# Nanobody swaps against a Nif11 domain-containing protein

The target is a Nif11 domain-containing protein from Bacteroidia.

Target sequence: MSIGNAIRFMNNADRDSSFRKSLYKINGIEEFQKFQNSEDLEFSNDEFEEAFNHLHSECQFAEQADTLFNLKHLFELIICDTK

Starting nanobody, numbered sequentially along the chain: QVQLQESGGGLVQPGSSLRLSCAASGFDFDEYIMAWVRQAPGKGPEWVSSIKPGGKLKWYATSVKGRFSISRDNPSKTLYLQMNSLRPEDSAVYYCARLSLSLSAGGPYYRGQGTQVTVSS

The two are predicted to dock like this:
Amino acid sequence: MSIGNAIRFMNNADRDSSFRKSLYKINGIEEFQKFQNSEDLEFSNDEFEEAFNHLHSECQFAEQADTLFNLKHLFELIICDTK
Amino acid sequence: QVQLQESGGGLVQPGSSLRLSCAASGFDFDEYIMAWVRQAPGKGPEWVSSIKPGGKLKWYATSVKGRFSISRDNPSKTLYLQMNSLRPEDSAVYYCARLSLSLSAGGPYYRGQGTQVTVSS
């Protein structure tokens, strides 16, 4: 687990279409955790927030910030399973 | 290239139902998070609901939860919003939106021109 893993997760989602397609197939927190383990990208919710704040502060264009917010929204959808 | 066309809005009485539709073209619809965003006069955009490509994971704003239902039909490339028990505060222009995780998809999101929903006694 690390902030570095969360940063790599966010960068992969932006840059790697195969990685994005894998994310779109995930339907809950258990599948997400298995995916993180298989990609060696484990991080906590707090580490995700720290990575988001870091990358957001580095954005040069509004469109970069918007894609980060979309990724944060996807993460929230995954961890907020319907009971 | 990317096109989103909303329909199904109108003027209705409080307590009524409406079903909004959004016809999508120019992209692989089944690979994107889709959302409904609304904007009332004098307010900023408000995120209403979103749905993952698989159609199973859905999110709703607290103000609409239990009244609105988002769905998608991937074969017909169509997004829906079923709005029940409509209230005057639901009055807004409703936009269909495609969300992107990557700038290479032509931008962070696209939205249509919107469809007006007016709830008035």

Every structure and binding effect here is computed, and none is measured.

## Round 1

We swap S to Q at position 102 and L to A at position 103, both in the binder's CDR3. S102 hydrogen-bonds to the backbone of target D14 and rests against D14 and R20, while L103 lies on target E63, Q64 and T67.

Relative to the incumbent, our starting design, this pair is predicted to bind worse. The model cannot place the variant reliably, so we have no new contacts to read. Alanine may give up useful packing, but either swap could be responsible.

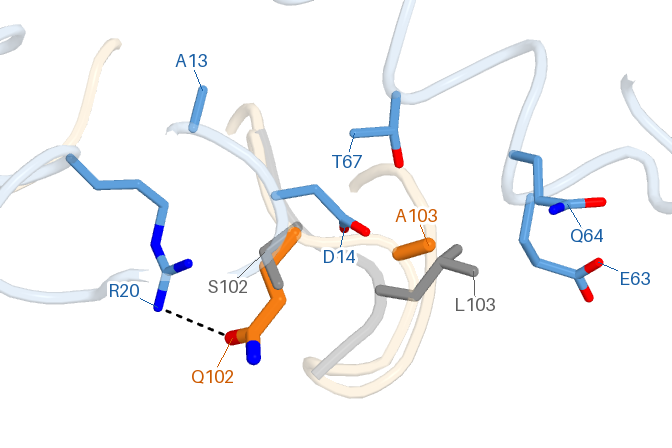
Binder swaps L to A at 103 and S to Q at 102, old side chains gray and new ones orange, with target D14, R20, E63, Q64 and T67 in blue. The close-ups each come from a single predicted structure, whose polar contacts are dashed; the discussion ignores those that don't recur across predictions.

## Round 2

Next come L to H at position 57, in CDR2, and S to L at position 102. L57 touches target N27 and I78, and S102 sits against target D14 and R20.

The computed call is that binding is down, with no dependable pose. Histidine makes a hydrophobic contact more polar and leucine puts a greasy group between charged residues, so both are plausible costs.

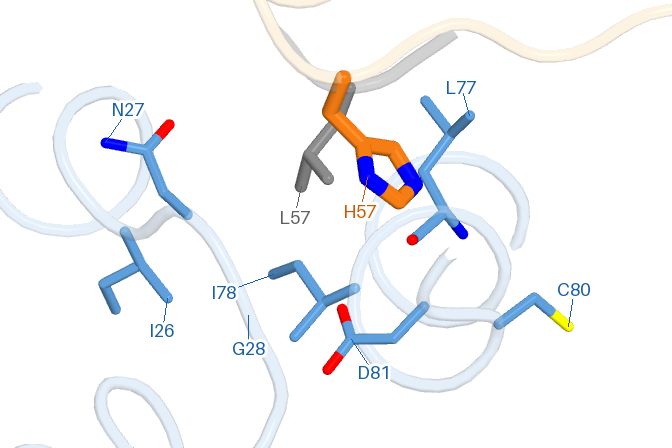
L to H at binder position 57, overlaid on the incumbent's pose near target N27, L77 and I78.

## Round 3

This round takes S to E at position 102 and Y to D at position 109. The serine contacts target D14 and R20, whereas the CDR3 tyrosine only grazes target D66.

With both in place, predicted binding is weaker than the incumbent's. The binding mode is uncertain, though I suspect two added carboxylates sit poorly near the target's acidic D14 and D66.

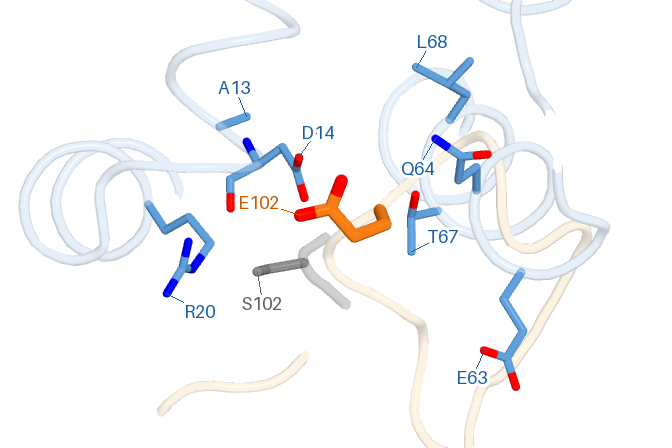
S to E at binder position 102, overlaid on the incumbent's pose near target D14, R20 and T67.

## Round 4

Now we swap S to T at position 100 and L to D at position 101. The S100 backbone hydrogen-bonds to target N70, and L101 nestles among target R20, Y24, N70 and L71.

The variant's modelled affinity comes out behind the incumbent's, and no trustworthy pose emerges. Stripping water from an aspartate in a site that suits leucine is the likelier penalty, although threonine is not tested alone.

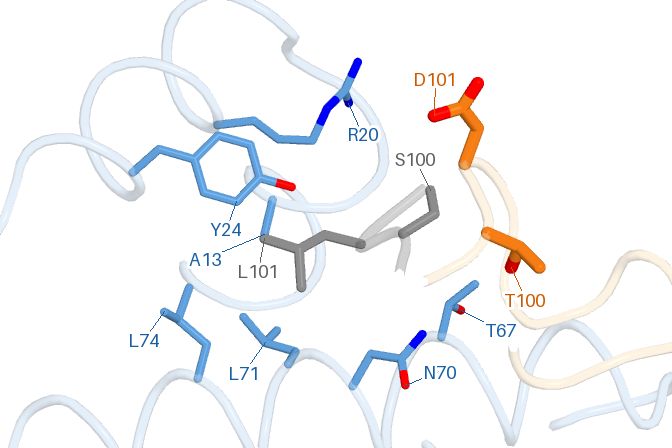
Binder swaps L to D at 101 and S to T at 100, overlaid on the incumbent's pose beside target R20, Y24, N70 and L71.

## Round 5

The swaps are E to D at position 31, in CDR1, and P to Y at position 108, in CDR3. E31 brushes target K21 and Y24. P108 leans on target E63 and D66, and its backbone hydrogen-bonds to target N70.

So changed, the binder is expected to underperform the incumbent. Its placement is unresolved, but trading a compact, rigid proline for a bulky aromatic could unsettle the loop.

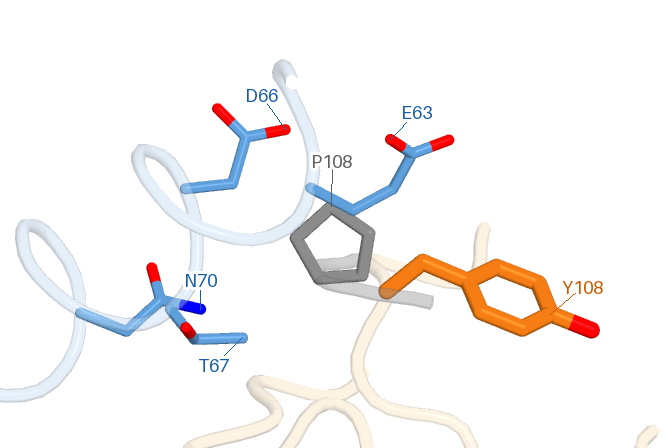
P to Y at binder position 108, with target E63, D66, T67 and N70.

## Round 6

We pair K to A at position 52 with S to E at position 102. K52, in CDR2, hydrogen-bonds to the target backbone at L23, Y24 and I26 and touches L74. S102 still lies against target D14 and R20.

In this mutant, predicted binding is roughly preserved, and the incumbent stays. A52 has no steady contact, while E102 forms a salt bridge with target R20. The pose shifts: framework W47 gains a hydrogen bond to target H73 and packing against L77, and binder W59 bonds to the backbone of that leucine. Meanwhile binder I33 leaves target L74, and P108 loses its bond to target N70. The gains and losses seem to cancel.

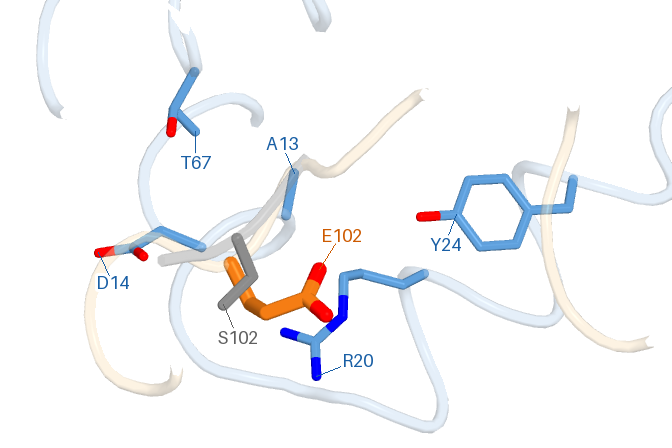
S to E at binder position 102, with target D14, R20 and Y24.

## Round 7

Here we take S to D at position 102 and Y to I at position 109. The serine bonds to the backbone of target D14, and the tyrosine skims target D66.

Relative to the incumbent, the pair is predicted to bind worse. Without a reliable pose, repulsion between the new aspartate and target D14 is only a guess, and losing the tyrosine may also matter.

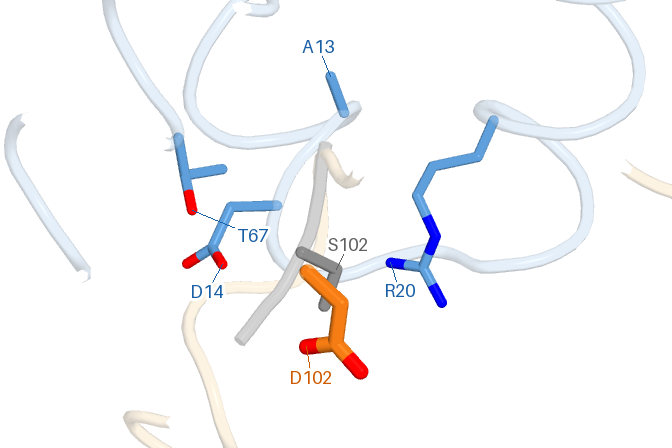
S to D at binder position 102, with target A13, D14, R20 and T67.

## Round 8

This round combines E to D at position 31 with K to N at position 52. E31 hardly reaches target K21 and Y24, while K52 holds the target backbone at L23, Y24 and I26 and contacts L74.

The computed call is that binding is up, and both swaps enter the new incumbent. D31 forms a salt bridge with target K25. N52 keeps the bond to the target's I26 backbone and adds one to N27. Binder Y32, W47 and P53 pick up target Y24, L77 and K25 respectively, although binder S50 loses its hydrogen bond to target H73.

Removing a positive charge near the target's lysines probably helps. D31 also appeared in the losing pair of round 5, so it is no guarantee by itself.

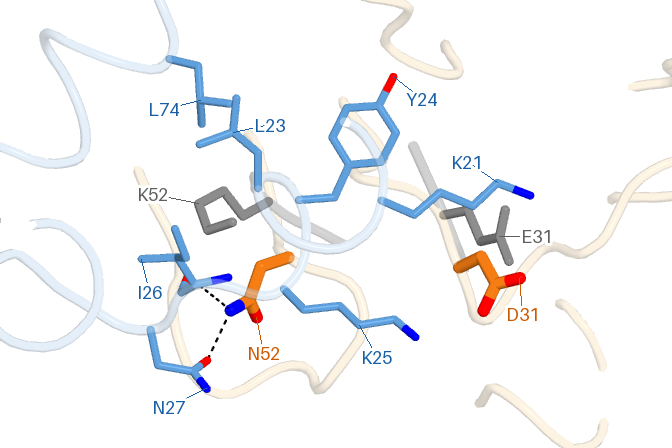
Binder swaps K to N at 52 and E to D at 31, with target K21, Y24, K25, I26 and N27.

## Round 9

We swap L to H at position 101 and S to M at position 104. L101 fills the site formed by target R20, Y24, N70 and L71, its backbone now bonded to Y24. S104 only brushes target D14 and R20.

With these in place, modelled binding is far weaker than the incumbent's, and the variant finds no convincing pose. A polar ring probably fits the leucine's site badly, though methionine may share the blame.

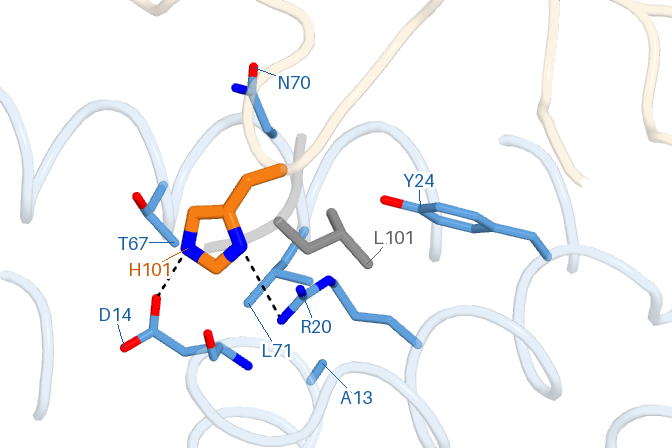
L to H at binder position 101, with target R20, Y24, N70 and L71.

## Round 10

Next are P to A at position 53 and A to S at position 105. P53, in CDR2, rests on target Y24 and K25, and A105, in CDR3, has no consistent contact.

The predicted affinity comes out ahead of the incumbent's, so we carry both forward. A53 still touches target Y24 and now makes a backbone-to-backbone hydrogen bond with it. S105 merely grazes target R20, but binder S104 gains a hydrogen bond to that arginine, while binder L99 loses its packing against target N70. Alanine has the backbone NH that proline lacks, an attractive explanation that the paired swap cannot prove.

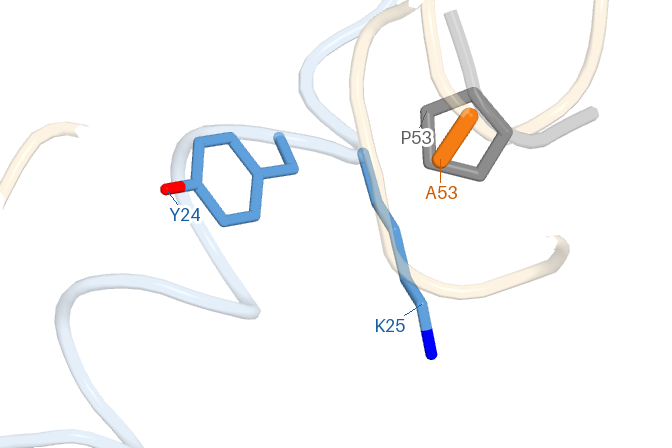
P to A at binder position 53, with target Y24 and K25.

## Round 11

The swaps are W to Y at position 59 and L to Y at position 101. W59, in CDR2, covers target L74 and L77 and bonds to the L77 backbone. L101 contacts target R20, L23, Y24, N70 and L71.

With the two tyrosines, the binder is expected to underperform the incumbent by a wide margin. Y59 touches target H73 instead. Y101 reaches target L74 but gives up R20, L23 and the backbone bond to Y24. Binder L57 gains target L77, and S104 loses its bond to target R20. I read this as too much bulk at 101, too little at 59, or both.

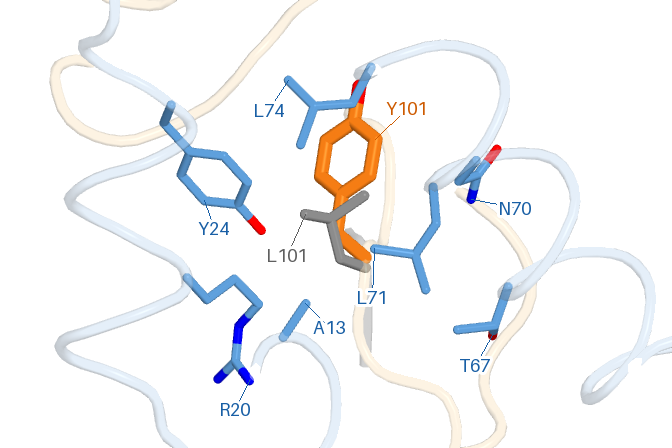
L to Y at binder position 101, with target R20, Y24, N70, L71 and L74.

## Round 12

Now we take L to F at position 99 and L to V at position 101. L99 only skims target Y24, N70 and H73, while L101 sits among target R20, L23, Y24, N70 and L71.

Predicted binding is enhanced in this mutant, which becomes the incumbent. F99 lies against target N70 and L74. V101 exchanges target L23 for A13 and keeps the other contacts. Further along CDR3, the L103 backbone bonds to target D14, S104 moves its hydrogen bond from target R20 to the D14 backbone, and P108 gains target T67. Plausibly the ring fills a gap while the smaller valine lets the loop settle.

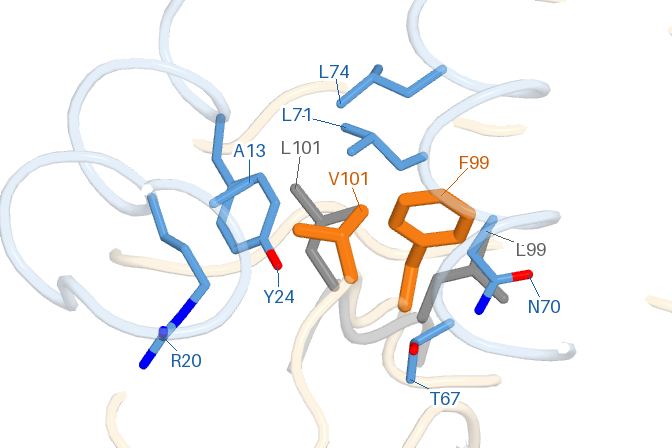
Binder swaps L to V at 101 and L to F at 99, with target A13, Y24, N70, L71 and L74.

## Round 13

We swap S to R at position 100 and S to G at position 102. S100 bonds through its backbone to target N70, and S102 now hydrogen-bonds to both target D14 and R20.

Relative to the incumbent, the variant is predicted to bind far worse. R100 keeps the backbone bond, but G102 scarcely touches target D14, R20 and T67. Binder V101 loses target N70, and P108 lifts off target D66 and T67. Glycine probably costs both polar contacts and loop stiffness, though arginine's bulk may contribute.

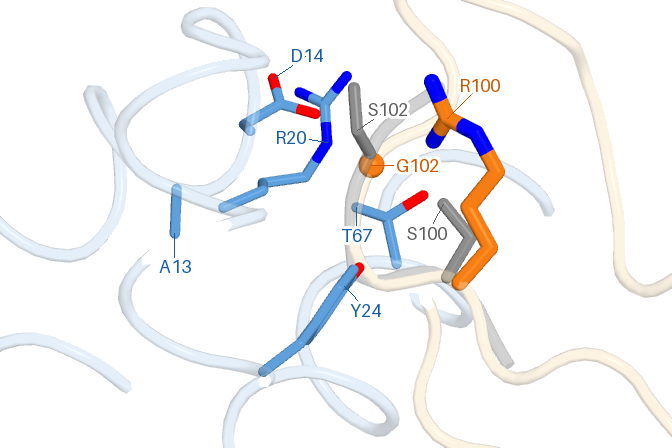
Binder swaps S to G at 102 and S to R at 100, with target D14, R20, Y24 and T67.

## Round 14

This round swaps N to K at position 52 and V to L at position 101, restoring two starting residues. N52 bonds to target N27 and the I26 backbone, and V101 contacts target A13, R20, Y24, N70 and L71.

The computed call is that binding is sharply down. There is no reliable pose, so contacts cannot explain it. Both residues were accommodated at the start, which suggests that intervening swaps, perhaps F99, have changed what fits.

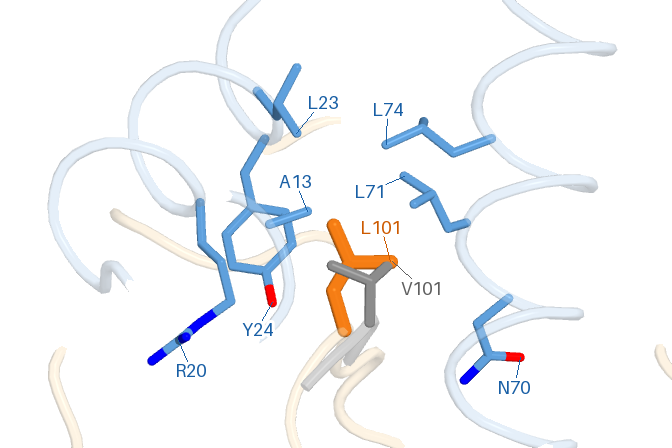
V to L at binder position 101, with target A13, R20, Y24, N70 and L71.

## Round 15

Here we pair F to I at position 99 with P to N at position 108. F99 rests on target N70 and L74. P108 contacts target D66 and T67, its backbone bonded to N70.

With both in place, predicted binding is weaker than the incumbent's. I99 keeps target N70 but misses L74, and N108 only brushes target E63. Isoleucine seems too short, and asparagine may not hold the loop's shape as proline does.

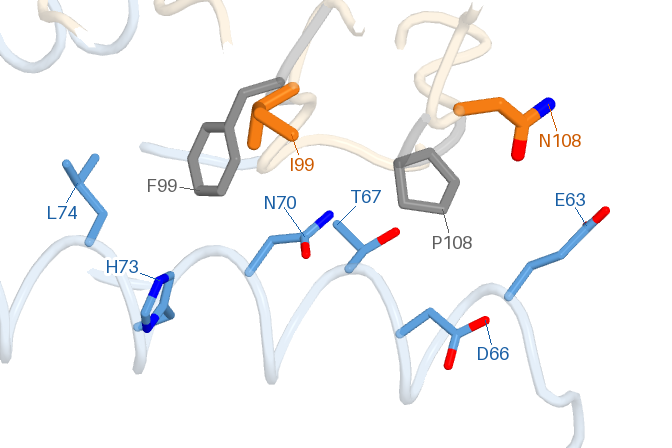
Binder swaps P to N at 108 and F to I at 99, with target E63, D66, T67, N70 and L74.

## Round 16

We swap W to V at position 59 and F to Y at position 99. W59 lies on target L77 and bonds to its backbone, while F99 covers target N70 and L74.

The modelled affinity comes out far behind the incumbent's. V59 still touches target L77 but loses the hydrogen bond. Y99 bonds to the target backbone at N70 and L74, yet no longer packs against L74. Binder L57 gains target L77 as W47 loses it, the S104 backbone bonds to target D14, and P108 leaves target T67. The new hydrogen bonds apparently fail to repay the lost hydrophobic contact, though neither swap is isolated.

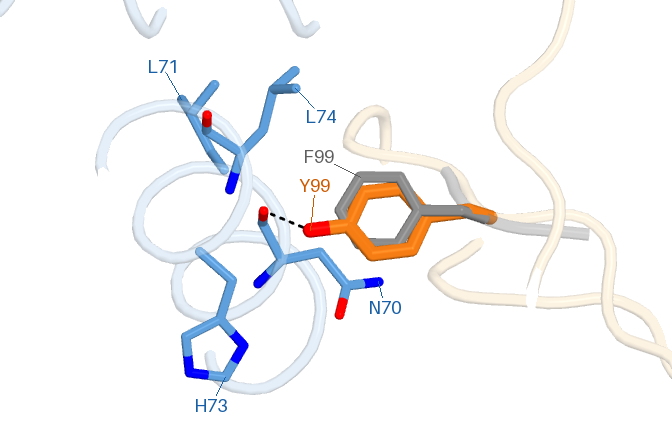
F to Y at binder position 99, with target N70, L71, H73 and L74.

## What this target wants

The best design is the incumbent from round 12, predicted to bind far better than the start and with a confidently modelled interface. It carries D31, N52, A53, F99, V101 and S105.

Its sequence: QVQLQESGGGLVQPGSSLRLSCAASGFDFDDYIMAWVRQAPGKGPEWVSSINAGGKLKWYATSVKGRFSISRDNPSKTLYLQMNSLRPEDSAVYYCARFSVSLSSGGPYYRGQGTQVTVSS

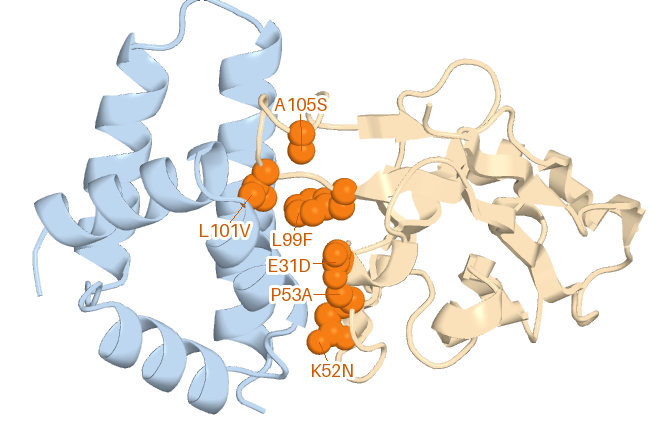
The whole final complex, with the target pale blue, the binder pale orange and side chains that differ from the start as orange spheres.

Because the swaps all come in pairs, preferences at single positions are inferences. In CDR3, the predictions favor a nonpolar aromatic at 99 against target N70 and L74, together with a compact aliphatic residue at 101 among target A13, Y24 and L71. They favor keeping a small hydrogen-bonding serine at 102 for target D14 and R20, leucine at 103 along target E63, Q64 and T67, and proline at 108. The backbones of binder positions 100 and 108, along with Y109, hold target N70.

Elsewhere, they favor a short acid at 31 facing target K21 and K25, a neutral amide at 52 for target I26 and N27, and a free backbone NH at 53 for target Y24. Binder W47 and W59 supply broad aromatic surfaces around target H73 and L77.

The predictions argue against charge or rings at 101, glycine at 102, smaller residues at 59 and replacing the proline at 108. They also suggest that fit depends on context, since K52 and L101 suit the starting binder yet fare badly when returned together to the improved one.